Editing an antibody against a bacterial aminomethyltransferase C-terminal domain-containing protein

The target is an aminomethyltransferase C-terminal domain-containing protein from bacteria.

Target sequence: MGRQTLLKQKEAGPVKKLVGFELTEKGVPRQDYPVATAAGQPIGTVVTGLYAPSVDKYCGHAFVPPEYAAVGTPLQIIIRDKPKAAVVVKRPFYTPAYRK

Starting antibody Fv, with its heavy chain (HC) and light chain (LC) each numbered sequentially: VH: EVQLQESGPSLVKPSQTLSLTCSVTGDSISSYGWSWIRKFPGNKLEYMGYIFMKRSTYYHPSLKSRISITRDTSKNQYYLQLNSVTTEDTATYYCARNNFAYWGQGTSVTVSS VL: DIVLTQSPATLSVTPGDSVSLSCRASQSVGKHLHWYQQKSHESPRLLIKYASTLESGIPSRFSGSGSGTDFTLSINSVETEDFGMYFCQQEFTAPVTFGGGTKLEIK

Here is the predicted structure of the unmutated complex.
């Protein structure tokens, strides 16, 4: 069921957008962790997680519906059964400190 | 067709624990998030919290010290416990699926000595 | 917490009138504002999601508009079954909050 649903969504065109996010609570985001609204509605999944040393925050990318894709939109990332606050941020607009 | 039905006591004494059950038919509770909402006298609605998956819960900050939301997937039910109730907890309690298109009928609870 | 202020508190109308109900948020919620109807002895019924999207099965006389902090629910030609309470709700920022409601009653 889930695999068929994902394939149908891709065939009908994307209903979700890839966004960047920063965690505003402590946590390590990992691939396939759920993304939810403030009301606990599941809306997407984490694609990648990373630590951003220049801002000392865990960040990542996630697929979310267009309604939740604007910069500044609050999200919940479910990490080890705990909802952790995050916010949509610009991507790929950081000049990473690793280049300096 | 998704249906939700609240059940539990209609009268609870102050300082006791209010325990409510939401029975869900037409959908599996393991696939979604599920909420409790209450409506006070005077028509004020308060979102109490949700459970998502087995143990992923969110609780309204004002209730966090005394609320618990749990589930039992074998019964397709989820539960509200509210500890140390006062008369201010008198309300109609609703369960709802987290897209808020499906609500139970509501159950009226009075907290009175 | 984001406070949603609904006005008027009560709106008395005759069937056939067109009306607008206001919801103002204390800070921006983008388009993440939803409208519900609740009739006596019933559970809330979702009418409008994301400020302006009509929920399936809701009559087209209902419409919603707004973004940011100011939102309006409009009912074109009120019918007798429309009398009851109307609530706005935001899920943009935790915790989820509801407006105080507008009672739509027969004049």
């Amino acid at each position: 069921m889930g695999r068929q649903t994902l394939l149908k969504q891709k065939e009908a065109g994307p209903v979700k957008k890839l966004v960047g996010f920063e965690l505003t609570e402590k946590g390590v985001p990992r691939q396939d962790y759920p993304v939810a609204t403030a009301a606990g509605q599941p809306i997407g999944t984490v694609v990648t997680g990373l630590y951003a040393p220049s801002v000392d925050k865990y960040c990542g990318h996630a697929f979310v519906p267009p309604e939740y894709a604007a910069v500044g939109t609050p999200l919940q990332i479910i990490i080890r059964d705990k909802p952790k606050a995050a916010v949509v941020v610009k991507r790929p607009f950081y000049t990473p400190a690793y280049r300096k | 067709e998704v249906q939700l039905q609240e059940s539990g006591p209609s009268l609870v004494k102050p300082s006791q624990t209010l325990s409510l059950t939401c029975s869900v038919t037409g959908d599996s509770i393991s696939s979604y998030g599920w909420s409790w909402i209450r409506k006070f006298p005077g028509n004020k609605l308060e979102y109490m919290g949700y459970i998502f998956m087995k143990r992923s819960t969110y609780y309204h900050p004002s209730l966090k010290s005394r609320i618990s939301i749990t589930r039992d997937t074998s019964k397709n039910q989820y539960y509200l416990q509210l500890n140390s109730v006062t008369t201010e907890d008198t309300a109609t309690y609703y369960c709802a699926r987290n897209n808020f298109a499906y609500w139970g009928q509501g159950t009226s609870v009075t907290v009175s000595s | 917490d984001i406070v949603l202020t609904q006005s008027p508190a009560t709106l008395s109308v005759t069937p056939g009138d067109s009306v607008s109900l206001s919801c103002r948020a204390s800070q921006s919620v983008g388009k993440h504002l939803h409208w519900y109807q609740q009739k006596s002895h019933e559970s809330p019924r979702l009418l409008i999601k994301y400020a302006s999207t009509l929920e399936s099965g809701i009559p087209s006389r209902f419409s919603g508009s707004g973004s940011g902090t100011d939102f309006t629910l409009s009912i074109n030609s009120v019918e007798t079954e429309d009398f009851g309470m109307y609530f706005c709700q935001q899920e943009f920022t935790a915790p989820v909050t509801f407006g105080g409601g507008t009672k739509l009653e027969i004049k």

All structures and outcomes here come from a structure prediction model rather than from measurement, so real binding may differ.

What happens when the starting design takes two edits, HC arginine 55 to histidine and LC histidine 32 to arginine?

Prediction: The variant scores far below the starting design, which remains the current lead. In the lead, HC Arg55 forms a salt bridge with target Asp81, while LC His32 lies against target Glu67 and Tyr68 and hydrogen bonds to the Glu67 backbone. The variant has no reliable bound structure. A shorter, mostly neutral histidine would probably give up the salt bridge, and arginine may fit poorly beside target Tyr68, but either edit could be responsible.

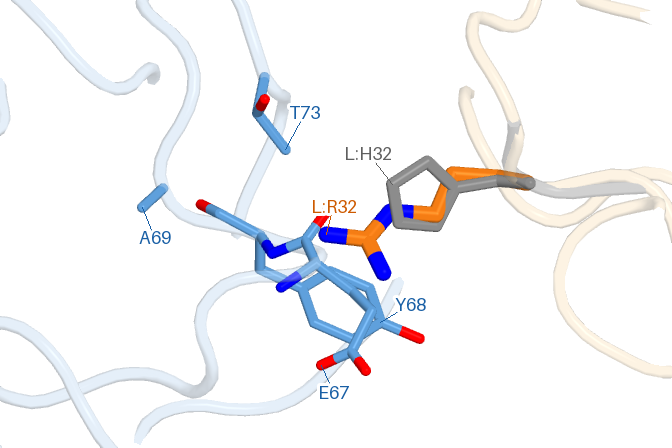
LC histidine 32 to arginine, overlaid on the earlier pose near target Glu67, Tyr68 and Thr73, with the old side chain gray, the new one orange and target residues blue. The close-ups each come from a single predicted structure, whose polar contacts are dashed; the discussion ignores those that don't recur across predictions.

How does the design fare with LC phenylalanine 92 to leucine and LC valine 96 to phenylalanine?

Prediction: Predicted affinity falls sharply, and neither edit is kept. In the current lead's third light-chain loop, LC Phe92 rests on target Thr73 and Pro74, and LC Val96 meets target Ala39. The model cannot place the variant with confidence. Leucine may cover the proline less well than a flat ring does, or the added bulk at LC 96 may crowd target Ala39.

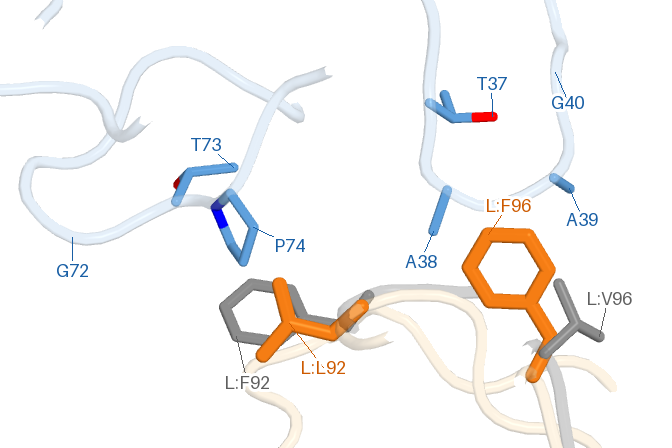
LC phenylalanine 92 to leucine and valine 96 to phenylalanine, overlaid on the earlier pose with target Ala38, Ala39, Thr73 and Pro74.

What about LC alanine 94 to glycine together with LC valine 96 to threonine?

Prediction: This pair scores far below the current lead and is dropped. LC Ala94 and Val96 make small nonpolar contacts with target Ala38 and Ala39, respectively. Glycine removes a methyl group, and threonine swaps one for a hydroxyl. Both plausibly make a poorer surface for the target's alanines, although there is no dependable model of the new contacts.

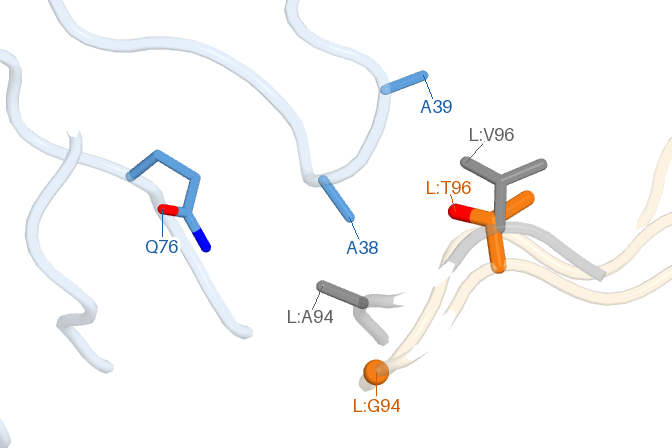
LC alanine 94 to glycine and valine 96 to threonine, overlaid on the earlier pose with target Ala38, Ala39 and Gln76.

What follows from HC phenylalanine 52 to glycine and LC tyrosine 50 to arginine?

Prediction: There is a large fall in predicted affinity, so the current lead stands. HC Phe52 covers a hydrophobic patch made of target Pro34, Pro42 and Ile78. LC Tyr50 sits against target Glu67 and Tyr68 and hydrogen bonds to the latter. Where the variant would sit is uncertain, but glycine has no side chain to cover the patch, and arginine is unlikely to reproduce the fit of a tyrosine ring.

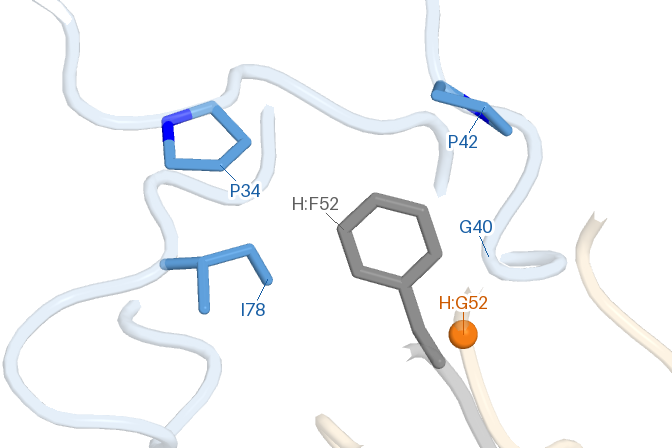
HC phenylalanine 52 to glycine, overlaid on the earlier pose with target Pro34, Pro42 and Ile78.

Where does a variant with HC threonine 57 to histidine and LC tyrosine 50 to alanine land?

Prediction: It scores far below the current lead and is set aside. Alanine lacks the ring and hydroxyl that LC Tyr50 offers target Tyr68, whereas HC Thr57 only grazes target Asp81 and Pro83. It is tempting to blame the lost tyrosine, but with both edits present and no trustworthy complex, their effects cannot be separated.

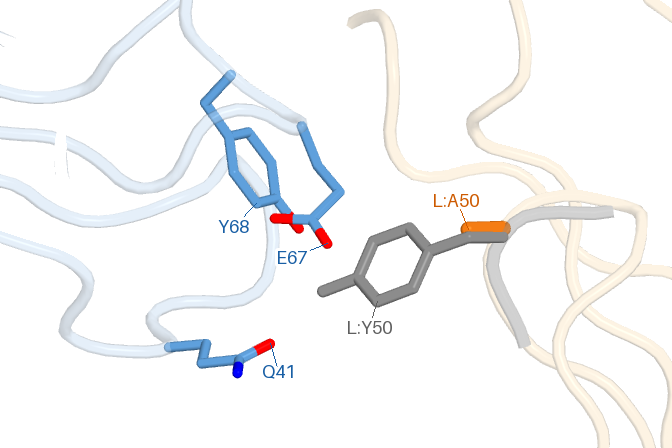
LC tyrosine 50 to alanine, overlaid on the earlier pose with target Gln41, Glu67 and Tyr68.

What does HC threonine 57 to leucine do on its own?

Prediction: Predicted affinity falls steeply, and the threonine stays. Its faint contact with target Asp81 and Pro83 does not explain this, and the variant has no well-defined placement. Threonine may help shape the second heavy-chain loop, where neighbouring residues engage target Asp81. A residue that hardly meets the target is not necessarily free to change.

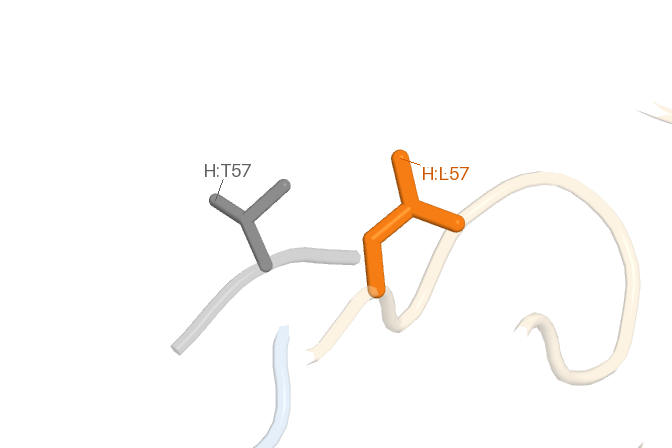
HC threonine 57 to leucine, with no target residue close enough to be drawn.

How does LC histidine 32 to leucine compare?

Prediction: The variant scores above the current lead and takes its place. LC Leu32 still lies against target Glu67 and Tyr68, but the histidine's hydrogen bond to the Glu67 backbone is gone. Because this edit comes alone, the gain belongs to it. A likely reading is that a compact nonpolar side chain suits the tyrosine ring and the glutamate's carbon stem well enough to outweigh the lost bond.

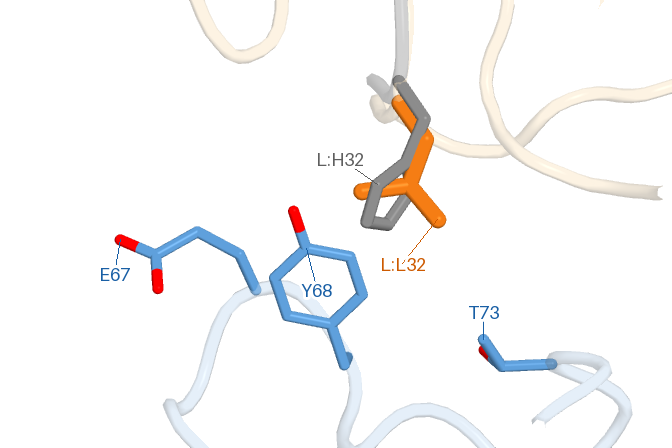
LC histidine 32 to leucine beside target Glu67, Tyr68 and Thr73.

With LC Leu32 in place, what comes of HC tyrosine 50 to asparagine and HC phenylalanine 52 to leucine?

Prediction: Predicted affinity falls a long way, and the variant is discarded. In the current lead, HC Tyr50 lies over target Ala39 and Gly40 and hydrogen bonds to target Gln76, while HC Phe52 covers the hydrophobic patch. No convincing complex emerges once both rings are gone. Asparagine may be too short to do the tyrosine's work, while leucine at least remains hydrophobic, but this pair isolates neither edit.

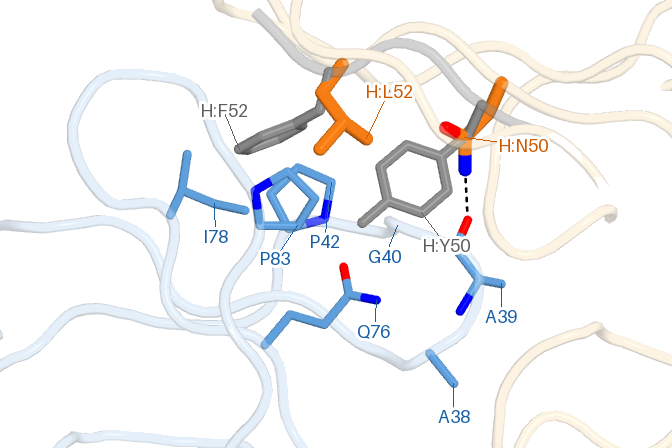
HC tyrosine 50 to asparagine and phenylalanine 52 to leucine, with target Ala39, Gly40, Pro42, Gln76 and Ile78.

What is the effect of HC glycine 33 to lysine with LC phenylalanine 92 to valine?

Prediction: The result scores far below the current lead, which is retained. HC Gly33 just brushes target Gly40 and Pro42, so a long, charged lysine may find no room. Valine offers target Thr73 and Pro74 less surface than LC Phe92 does. Both ideas are tentative because the variant's position on the target is unresolved.

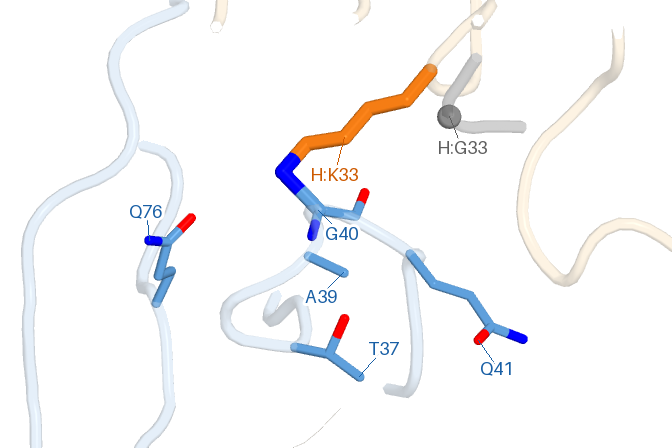
HC glycine 33 to lysine near target Ala39, Gly40 and Gln41.

Suppose HC phenylalanine 52 to leucine comes with LC glycine 30 to glutamine. What then?

Prediction: Predicted affinity rises, and both edits pass into the current lead. HC Leu52 keeps contact with target Pro42 and Ile78 but no longer reaches Pro34. Where LC Gly30 had no consistent contact, glutamine hydrogen bonds to target Thr73 and to the backbone of target Val71. These bonds plausibly help, although neither edit is tested alone. Since leucine is acceptable here, its earlier poor showing may reflect the accompanying loss of HC Tyr50.

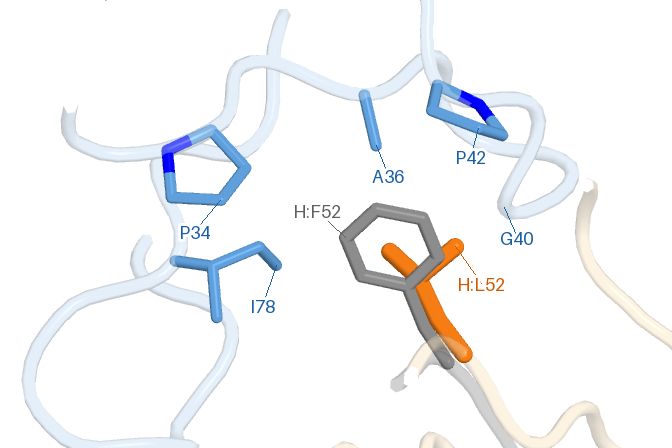
HC phenylalanine 52 to leucine with target Pro34, Pro42 and Ile78.

How does the design respond to LC tyrosine 50 to leucine?

Prediction: It scores far below the current lead, so the tyrosine is kept. Leucine cannot make the hydrogen bond to target Tyr68 or present a flat ring to that residue and Glu67, and the model finds no reliable binding arrangement. This single edit agrees with the arginine and alanine variants in suggesting a need for the ring, the hydroxyl or both. LC 32 faces the same target residues, yet favors the leucine that fares poorly here.

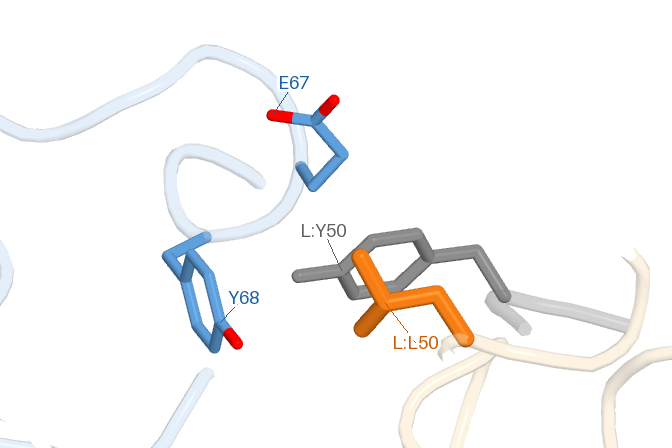
LC tyrosine 50 to leucine beside target Glu67 and Tyr68.

What happens with LC alanine 94 to glycine alone?

Prediction: Predicted affinity falls markedly, and the alanine remains. Glycine makes only glancing contact with target Ala38, where the methyl group used to sit. Elsewhere, HC Leu52 gains contact with target Gly40 and HC Met53 with target Pro42, but HC Arg55 loses its packing and salt bridge with target Asp81. The missing methyl, or a looser loop, appears to shift the fit as far away as the other chain.

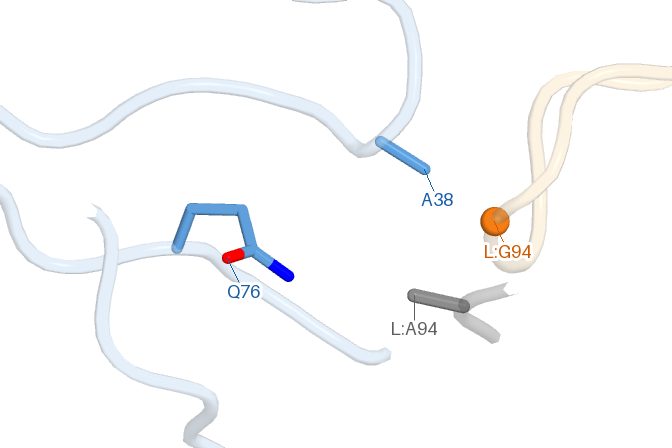
LC alanine 94 to glycine with target Ala38 and Gln76.

Where do HC leucine 52 to isoleucine and HC serine 56 to arginine leave the design?

Prediction: The variant scores far below the current lead and is not carried forward. HC Leu52 touches target Pro42 and Ile78, and HC Ser56 sits against target Asp81, hydrogen bonding to its backbone. Arginine would complement the aspartate's charge but may be too large for this spot, while isoleucine's branch near the backbone could disturb the loop. Without a credible complex, the cause stays open.

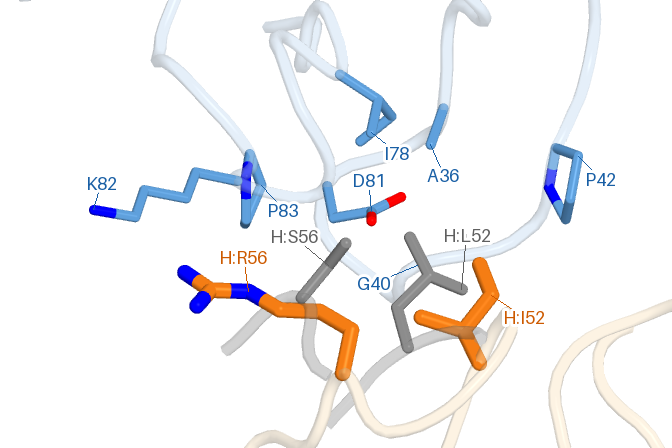
HC leucine 52 to isoleucine and serine 56 to arginine, with target Pro42, Ile78, Asp81, Lys82 and Pro83.

What about HC serine 56 to alanine with HC asparagine 98 to serine?

Prediction: Predicted affinity rises, making this variant the current lead. HC Ala56 stays against target Asp81 without the backbone hydrogen bond. HC Ser98 keeps the bond to the target's Ala39 backbone and the packing against Gly40 and Gln41, but gives up the bond to the Gly40 backbone. Next door, HC Asn99 now touches target Gln41. Smaller side chains may let the surfaces settle together despite the lost bonds, though each edit's share is unknown.

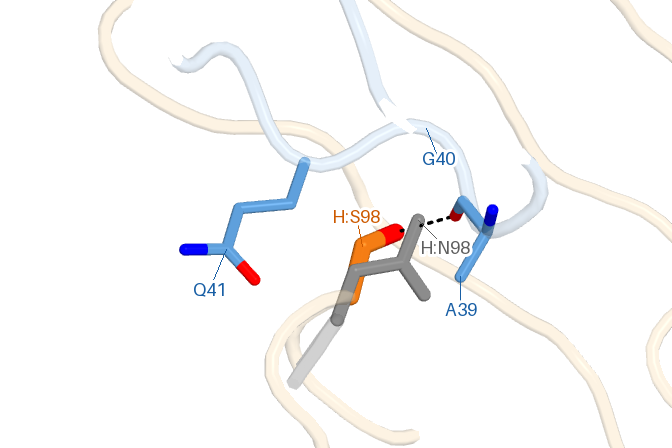
HC asparagine 98 to serine beside target Ala39, Gly40 and Gln41.

What does LC threonine 93 to alanine do?

Prediction: The variant scores about level with the current lead, and the edit is not adopted. Either side chain only skims target Ala38 and Pro74, which suggests that the threonine's extra atoms add little to the interface.

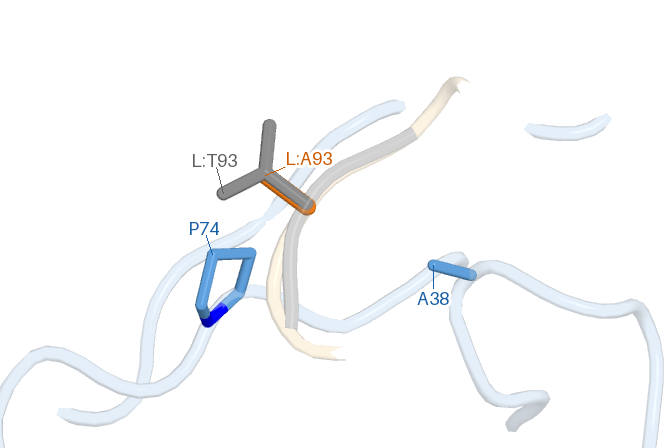
LC threonine 93 to alanine with target Ala38 and Pro74.

How do HC asparagine 99 to aspartate and HC alanine 101 to valine fare together?

Prediction: Predicted affinity is essentially unchanged, so the current lead stays. Aspartate, similar in shape to asparagine, preserves the contact with target Gln41, and neither residue at HC 101 consistently reaches the target. HC Ser35 gains a hydrogen bond to the backbone of target Ala39, and HC Tyr47 gains packing against that alanine, but these additions bring no clear net benefit.

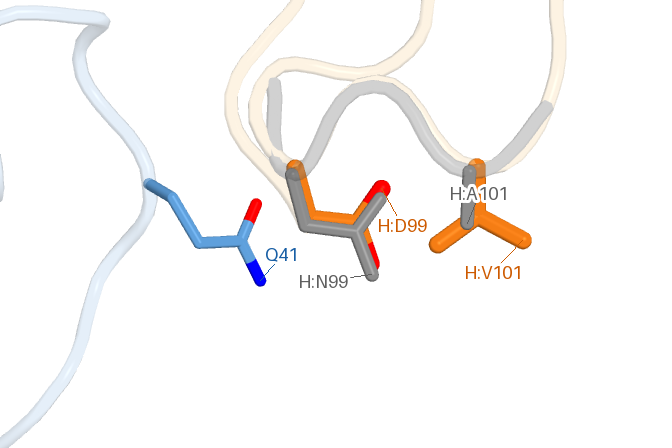
HC asparagine 99 to aspartate and alanine 101 to valine, with target Gln41.

The best design overall carries HC Leu52, Ala56 and Ser98 together with LC Gln30 and Leu32. It scores far above the starting design, and its interface is predicted with confidence.

Final sequence: VH: EVQLQESGPSLVKPSQTLSLTCSVTGDSISSYGWSWIRKFPGNKLEYMGYILMKRATYYHPSLKSRISITRDTSKNQYYLQLNSVTTEDTATYYCARSNFAYWGQGTSVTVSS VL: DIVLTQSPATLSVTPGDSVSLSCRASQSVQKLLHWYQQKSHESPRLLIKYASTLESGIPSRFSGSGSGTDFTLSINSVETEDFGMYFCQQEFTAPVTFGGGTKLEIK

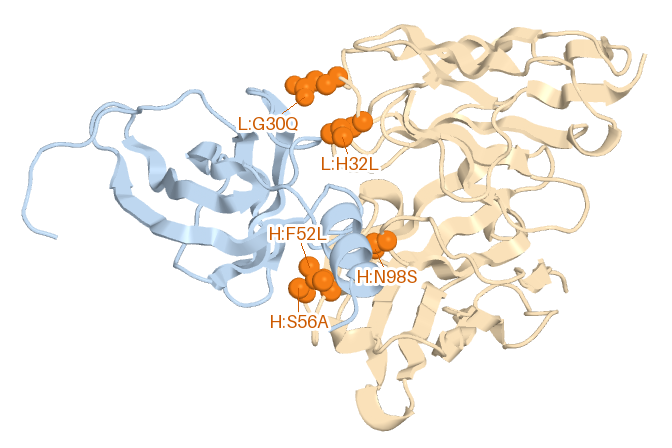
The whole final complex, with the target pale blue, the binder pale orange and the side chains that differ from the start as orange spheres.

For this target, the predictions favor a close fit around its Ala38 to Gln41 loop. Small nonpolar LC Ala94 and Val96 and aromatic HC Tyr50 and Phe100 supply packing, HC Tyr47 and Ser98 hydrogen bond to the target's Ala39 backbone, and asparagine or aspartate at HC 99 meets target Gln41. Hydrophobic HC Leu52 and Met53 together cover target Pro34, Pro42 and Ile78. At target Asp81, the favored arrangement is positively charged HC Arg55 beside a small residue at HC 56.

Around target Glu67 and Tyr68, the predictions favor nonpolar LC Leu32 and aromatic LC Tyr50, with LC Tyr50 and Glu91 hydrogen bonding to the target tyrosine. Along target Val71 to Pro74, they favor the ring of LC Phe92 and the polar reach of LC Gln30, though neither is tested in isolation.

The clearest things to avoid, each from a single edit, are glycine at LC 94 and leucine at LC 50 or HC 57. Paired edits also caution against bulky residues at HC 33, HC 56 and LC 96, and against giving up HC Tyr50, HC Arg55, LC Phe92 or the side chain at HC 52. Throughout, the predictions appear to reward a snug fit more consistently than an extra hydrogen bond.